# Designing an antibody against a putative pterin-4-alpha-carbinolamine dehydratase

The target is a bacterial putative pterin-4-alpha-carbinolamine dehydratase.

Target sequence: MKALSEKQINEKLNEFEGWDYHEGALHTIFEFEDFKEAFSAMTRIAFEAEKMQHHPEWSNVYNSLEIYLSTHDADGVTEKDFELAKIIDDLIG

Starting Fv, each chain numbered sequentially: VH: EVQLVQSGAEVKKPGSSVKVSCKASGYTFRKYFIHWVRQAPGQGLEWIGEISDSNGNTKYNQKFKDRATLTVDKSTSTAYMELSSLRSEDTAVYYCARTPMTRGNKKFRVWGQGTLVTVSS VL: DIQMTQSPSSVSASVGDRVTITCKASQSVSDYLAWYQQKPGKSPKLLIYKADILYSGVPSRFSDSGSGTDFTLTISSLQPEDFATYFCQQGYSDPWTFGGGTKVEIK

Co-folded model of the target and the binder:
Amino acid sequence: MKALSEKQINEKLNEFEGWDYHEGALHTIFEFEDFKEAFSAMTRIAFEAEKMQHHPEWSNVYNSLEIYLSTHDADGVTEKDFELAKIIDDLIG
Amino acid sequence: EVQLVQSGAEVKKPGSSVKVSCKASGYTFRKYFIHWVRQAPGQGLEWIGEISDSNGNTKYNQKFKDRATLTVDKSTSTAYMELSSLRSEDTAVYYCARTPMTRGNKKFRVWGQGTLVTVSS
Amino acid sequence: DIQMTQSPSSVSASVGDRVTITCKASQSVSDYLAWYQQKPGKSPKLLIYKADILYSGVPSRFSDSGSGTDFTLTISSLQPEDFATYFCQQGYSDPWTFGGGTKVEIK
């Protein structure tokens, strides 16, 4: 799988409100109502990520969930990263 | 289709209050901020405040915090802005707008059509 | 509060002209700057965000340069549909603040 160009990434990002291209990855920070909501979202995302065998790089502090999506084998952002971003948006949605 | 549809124009006297509605459709009312922004005739845009459509938490521009009240009704997917103690300077078009519940890089891509509030004696 | 100072307040121009609008923030806003186009009687329309990313459907004649405190919107060749008012907006910290606007008028 090949990394998308920055132009391709920016074109696709117009469909993903709240995500941007940052440090070679798709990036967002979700703020939830509380820790329970953040952890619940992480749990649901983790299940889907394992199902598609594509995992986020993420961190959680209380109600905040920071997510980076990239494809290590492609050294950049691929269609898989956008697929996972859409799944994340639909779950948190 | 995401849409924000606002209530109609209002004419008010000084000292009274106005309550403008903003009905959201095309998405679930629980993961966005609804913002209120006003524009006086011939002037720029001024942010009034925001409200979380999930828990009702608000932030206000300090200029408005004593007169503005933002609320949401989840059952009707409607946000409200009430502005009290109206003055002629409050004559403006009032817009609602929405953003995701994310930090930084705030940008307003979805706007209501605007509500003209005229304050005159 | 971060003040956004926009200049000029108006520009008289002809179709085909290059138009440049500046926006200065009172402190760094990183690259979290957006530009809007507004036509009379309409709500603002997002043109550019994160200082240099064109929003969907925006023609390539629109561009931005700058970061930190100083930003420039350029319309490389003005078209009839570009006669409107333009605003910058910082998305770095609340309160979210806008420039005073620049009206681009037909000469």

All structures and binding outcomes here are computational estimates, not measurements.

## CDR-H3 and the neighbouring loops

Round 1. What do heavy-chain Thr102→Tyr and Asn105→Ser do to the starting design, our first reference?

Result: Predicted affinity falls, and both changes are dropped. In CDR-H3, Thr102 grazes target Gly18, Thr28 and Ile29, and Asn105 grazes target Asp20. Tyrosine may be too bulky here, but the variant has no reliable pose to confirm this.

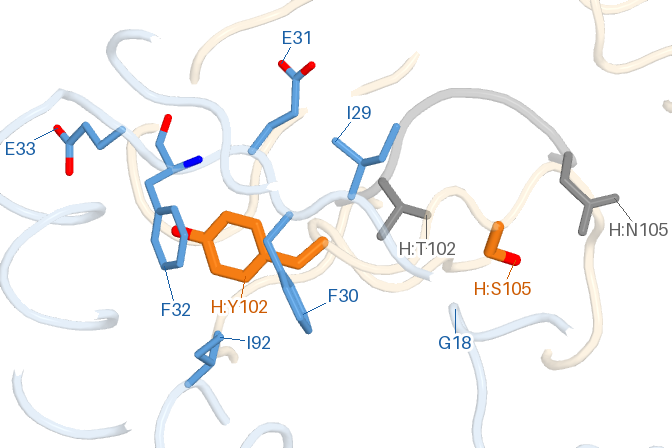
Heavy-chain Thr102→Tyr and Asn105→Ser are overlaid on the reference pose near target Gly18 and Ile29, with old side chains gray, new ones orange and target residues blue. Throughout, dashed lines are the polar contacts of just the one model drawn; the text follows the consensus of the predictions, so the two can differ.

Round 2. How do heavy-chain Met101→Glu and Gly104→Asp fare with light-chain Ser30→Asp and Ile53→Thr?

Result: The variant ranks about level, so the reference stays. The pose shifts, bringing heavy-chain Asp104 against target Asp20 and light-chain Thr53 against target Asn10 and Glu11. Heavy-chain contacts with target Glu17, Glu33 and Gly93 are lost, perhaps offsetting the gains.

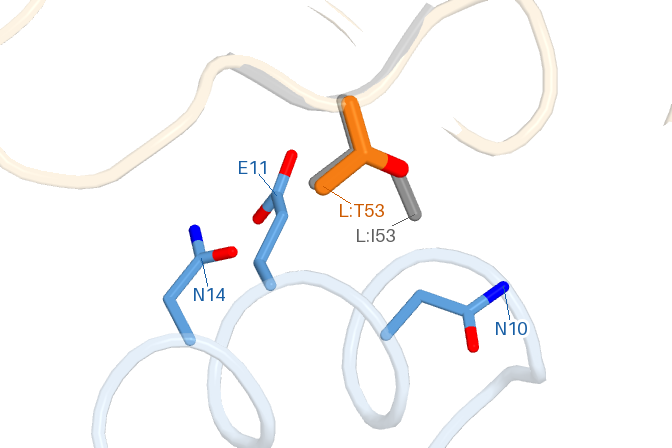
Light-chain Ile53→Thr appears beside target Asn10, Glu11 and Asn14, with the old binder overlaid on the new pose.

Round 3. What follows from heavy-chain Arg103→Gln and Asn105→Tyr?

Result: Predicted binding hardly moves, and neither is kept. Position 103 trades its salt bridge with target Glu31 for a backbone hydrogen bond to target Asp20, while Tyr105 finds no lasting partner. The shifted pose apparently compensates for the lost charge pair.

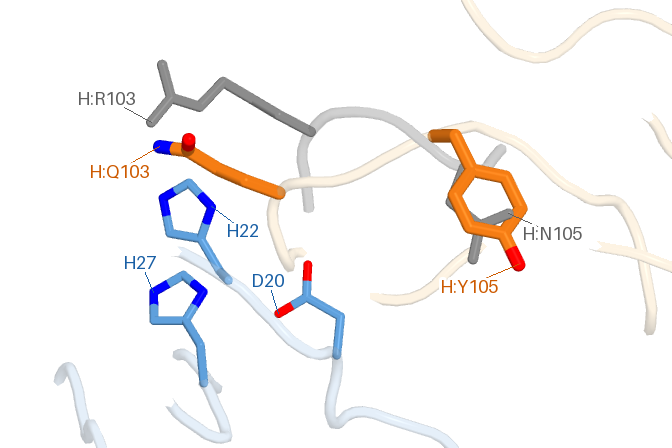
Heavy-chain Arg103→Gln and Asn105→Tyr are shown in the new pose with target Asp20, His22 and His27.

Round 4. Does light-chain Ile53→Leu matter?

Result: Predicted affinity holds steady, and isoleucine stays. Leucine rests more fully on target Asn10, but a hydrophobic side chain probably gains little against a polar amide.

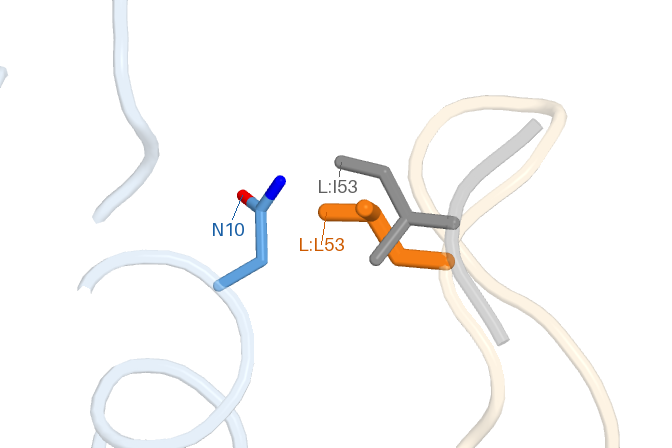
Light-chain Ile53→Leu is shown beside target Asn10.

Round 5. What about light-chain Lys50→Arg, also in CDR-L2?

Result: It ranks alongside the reference and is set aside. Lysine hydrogen-bonds to the backbone of target Tyr21, whereas arginine forms a salt bridge with target Asp20 and a hydrogen bond to His22. The contacts do not explain why this brings no gain.

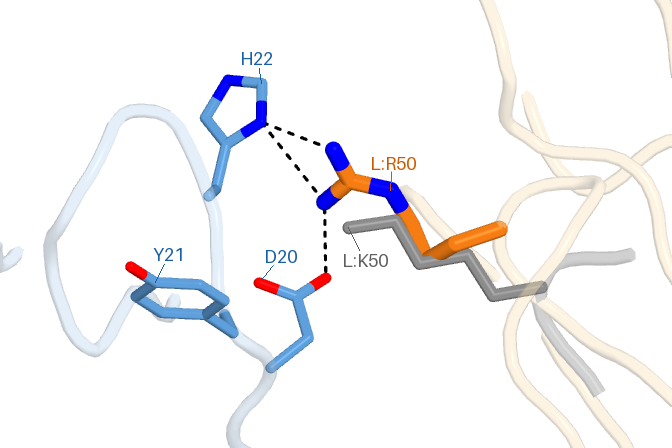
Light-chain Lys50→Arg is shown with target Asp20, Tyr21 and His22.

Round 6. What happens with heavy-chain Arg98→Thr and light-chain Tyr49→Arg?

Result: The pair is predicted to impair binding and is discarded. Arg98 forms a salt bridge with target Glu17, and framework Tyr49 brushes target Asn14. Short, neutral threonine cannot replace that bridge, a plausible cause, although the new pose is uncertain and neither change is tested alone.

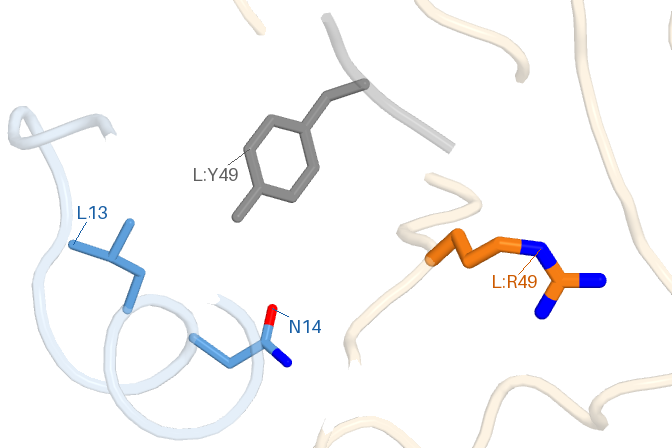
Light-chain Tyr49→Arg is overlaid on the reference pose near target Leu13 and Asn14.

Round 7. How do heavy-chain Lys31→Tyr, Met101→Tyr and Arg103→His combine with light-chain Ile53→Arg?

Result: The design ranks lower, leaving the reference in place. Beforehand, Lys31 meets target Gly93 and Arg103 pairs with target Glu31. Replacing these flexible cations with rings may suit an acidic surface poorly, but no dependable pose emerges.

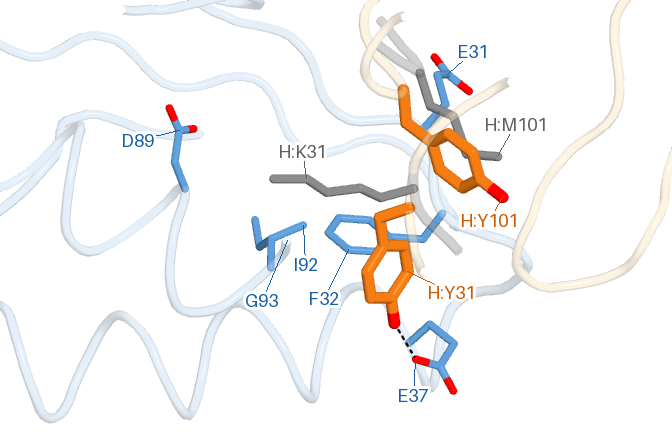
Heavy-chain Lys31→Tyr and Met101→Tyr appear with target Glu31, Phe32, Asp89 and Gly93.

## Around CDR-H2 and CDR-L2

Round 8. What does heavy-chain Ser52→Arg do?

Result: Predicted affinity rises, making this the reference. Serine has no steady partner, while arginine reaches from CDR-H2 to hydrogen-bond with the backbone of target Glu31 and lie against Glu33. Its length and positive charge likely suit this acidic stretch. Heavy-chain Ser54 also gains a hydrogen bond to target Glu33.

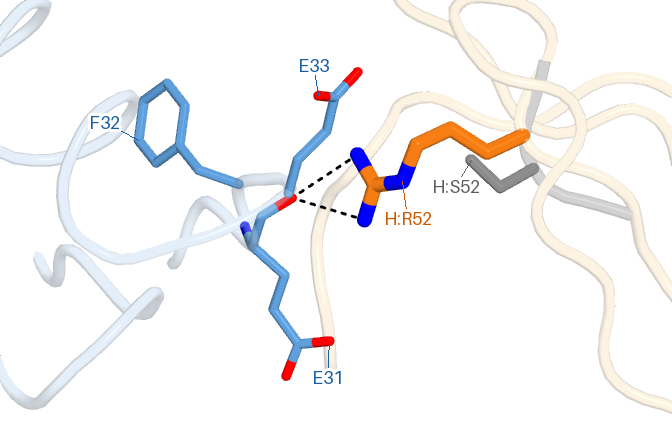
Heavy-chain Ser52→Arg is shown with target Glu31, Phe32 and Glu33.

Round 9. How does light-chain Ser56→Asn compare?

Result: Modelled binding is essentially unchanged, so serine remains. Both small polar side chains sit against target Asn14.

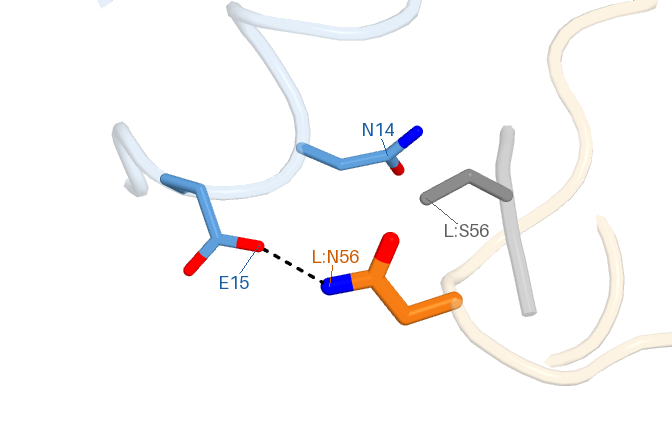
Light-chain Ser56→Asn appears in the new pose beside target Asn14 and Glu15.

Round 10. What comes of heavy-chain Arg30→Leu and Asn55→Ser?

Result: Together they are predicted to improve binding, and both carry forward. Where Asn55 only rests on target Glu33, Ser55 hydrogen-bonds to it, as heavy-chain Asn57 now does. Heavy-chain Ser54 loses its bond there, and Arg103 its bridge to target Glu31. Position 30 has no stable contact either way, so serine seems the likelier contributor, though it is not isolated.

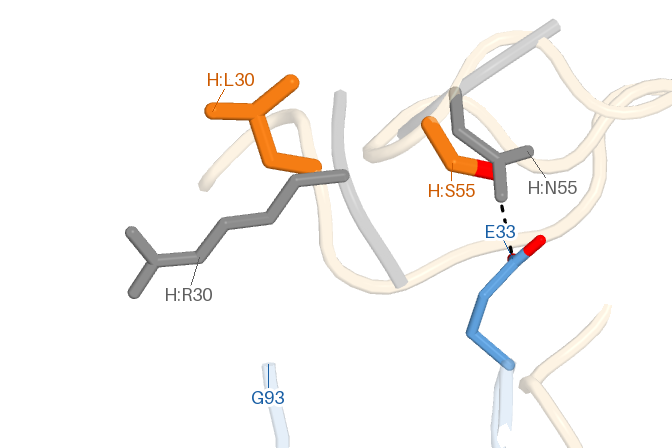
Heavy-chain Asn55→Ser and Arg30→Leu are shown with target Glu33 and Gly93.

Round 11. What is the effect of heavy-chain Ser55→Tyr with light-chain Lys50→Tyr?

Result: Predicted affinity falls sharply, and the reference stands. Ser55 bonds to target Glu33, and Lys50 engages target Asp20 and the Tyr21 backbone. Large, neutral rings may disrupt either polar site, but the variant cannot be placed confidently.

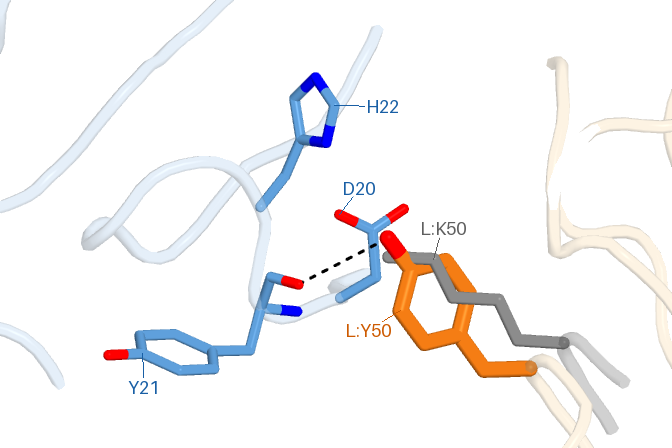
Light-chain Lys50→Tyr is shown with target Asp20, Tyr21 and His22.

Round 12. Where do heavy-chain Leu30→Arg, Arg52→Ser and Lys106→His, plus light-chain Ser30→Asp, leave the design?

Result: It ranks far lower and is dropped. Serine gives up Arg52's hold on target Glu31, Phe32 and Glu33, by now including a salt bridge. The other replaced residues have no steady contacts, which points to position 52 without proving it.

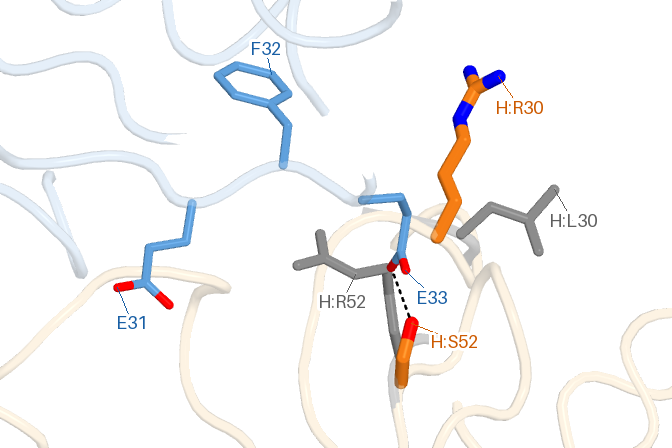
Heavy-chain Arg52→Ser and Leu30→Arg appear with target Glu31, Phe32 and Glu33.

Round 13. What if heavy-chain Arg52→Ser comes with Met101→Glu?

Result: This is predicted to diminish binding greatly, so neither is adopted. In the reference, both residues hydrogen-bond to the backbone of target Glu31. The new pose is unreliable, but losing arginine again looks costly. Glu101, tolerated in round 2's combination, might add repulsion here.

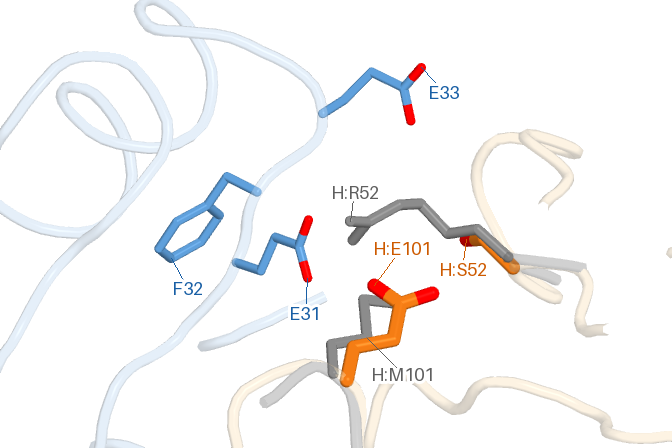
Heavy-chain Arg52→Ser and Met101→Glu are overlaid on the reference pose near target Glu31, Phe32 and Glu33.

## Around CDR-H1

Round 14. How do heavy-chain Thr28→Ser, Lys31→Arg, Gly104→Asp and Lys107→Glu fare?

Result: The set is predicted to boost binding and becomes the reference. In a shifted pose, the binder's Ser28 hydrogen-bonds to the backbone of target Ile92, where threonine had no partner. Lys31 reached target Asp90 and Gly93; Arg31 forms a salt bridge with target Asp89, lies against Phe30, and hydrogen-bonds to the target's Thr28 and Gly18 backbone. Its broad guanidinium group plausibly suits these multiple partners.

Heavy-chain Leu30 now nestles against target Phe30, Phe32 and Ile92, while heavy-chain Arg52 exchanges its earlier contacts for a salt bridge with target Glu31. Neither new acidic residue has a steady contact, and Lys107's bond to the target Glu17 backbone is lost. No single change can take the credit.

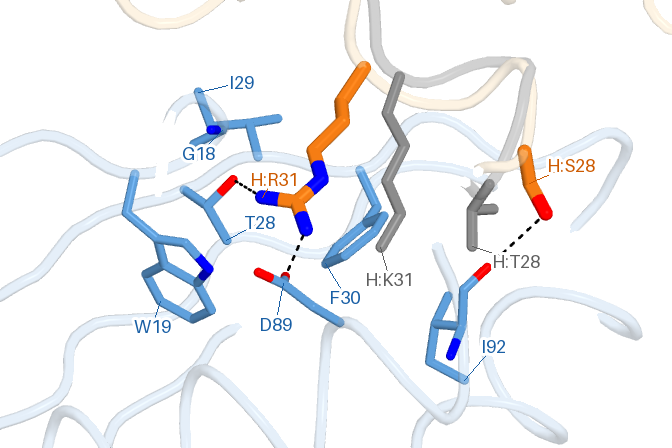
Heavy-chain Lys31→Arg and Thr28→Ser appear in the new pose with target Gly18, Thr28, Phe30, Asp89 and Ile92.

Round 15. What do heavy-chain Phe29→Arg and Ser54→Ala do?

Result: Predicted affinity falls steeply, and both are rejected. Alanine still touches target Glu31 but lacks the hydroxyl that bonded to it, and heavy-chain Arg109 loses contact with target Glu17. Phe29 only skims target Glu31, and Arg29 finds no partner. The ring may instead support CDR-H1 from within, so either change could be responsible.

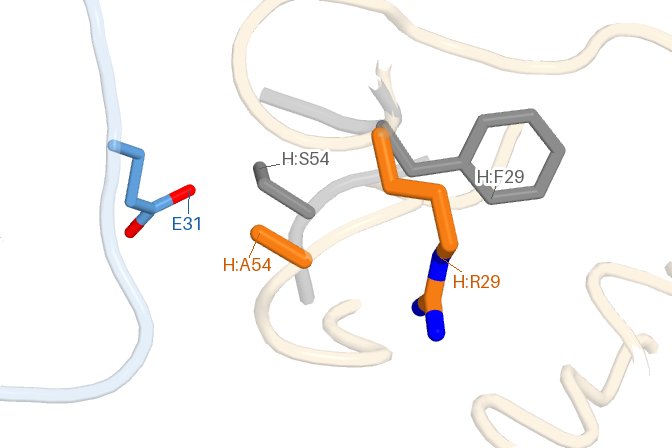
Heavy-chain Ser54→Ala and Phe29→Arg are shown with target Glu31.

## The whole interface

The best design comes from round 14 and ranks far higher than the start. It carries heavy-chain Thr28→Ser, Arg30→Leu, Lys31→Arg, Ser52→Arg, Asn55→Ser, Gly104→Asp and Lys107→Glu.

Final sequence: VH: EVQLVQSGAEVKKPGSSVKVSCKASGYSFLRYFIHWVRQAPGQGLEWIGEIRDSSGNTKYNQKFKDRATLTVDKSTSTAYMELSSLRSEDTAVYYCARTPMTRDNKEFRVWGQGTLVTVSS VL: DIQMTQSPSSVSASVGDRVTITCKASQSVSDYLAWYQQKPGKSPKLLIYKADILYSGVPSRFSDSGSGTDFTLTISSLQPEDFATYFCQQGYSDPWTFGGGTKVEIK

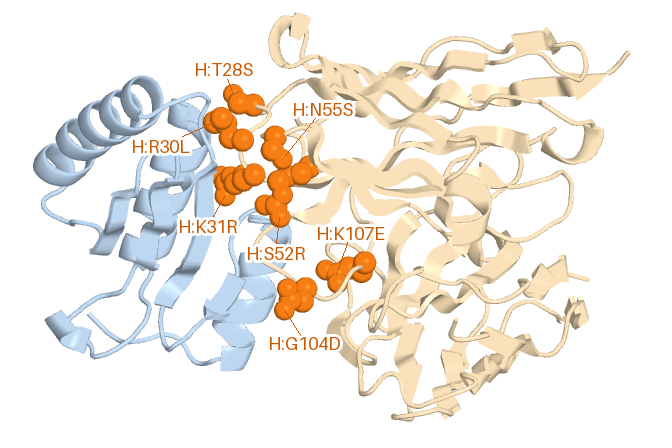
The final complex shows the target in pale blue and the binder in pale orange, with side chains that differ from the start as orange spheres.

The predictions favor long, positive side chains facing this target's carboxylates: heavy-chain Arg31, Arg52, Lys74 and Arg98 pair with target Asp89, Glu31, Glu33 and Glu17, respectively. The favored design also has hydrophobic heavy-chain Leu30 against target Phe30, Phe32 and Ile92, small hydroxyl side chains at heavy-chain 28 and 54, and light-chain Tyr49 bonding to target Asn14.

The predictions argue most consistently against shortening heavy-chain Arg52 to serine. More tentatively, since the changes come in groups, they discourage replacing heavy-chain Phe29, Ser54 or Arg98, and placing tyrosine at heavy-chain 31, 55, 101 or 102 or at light-chain 50.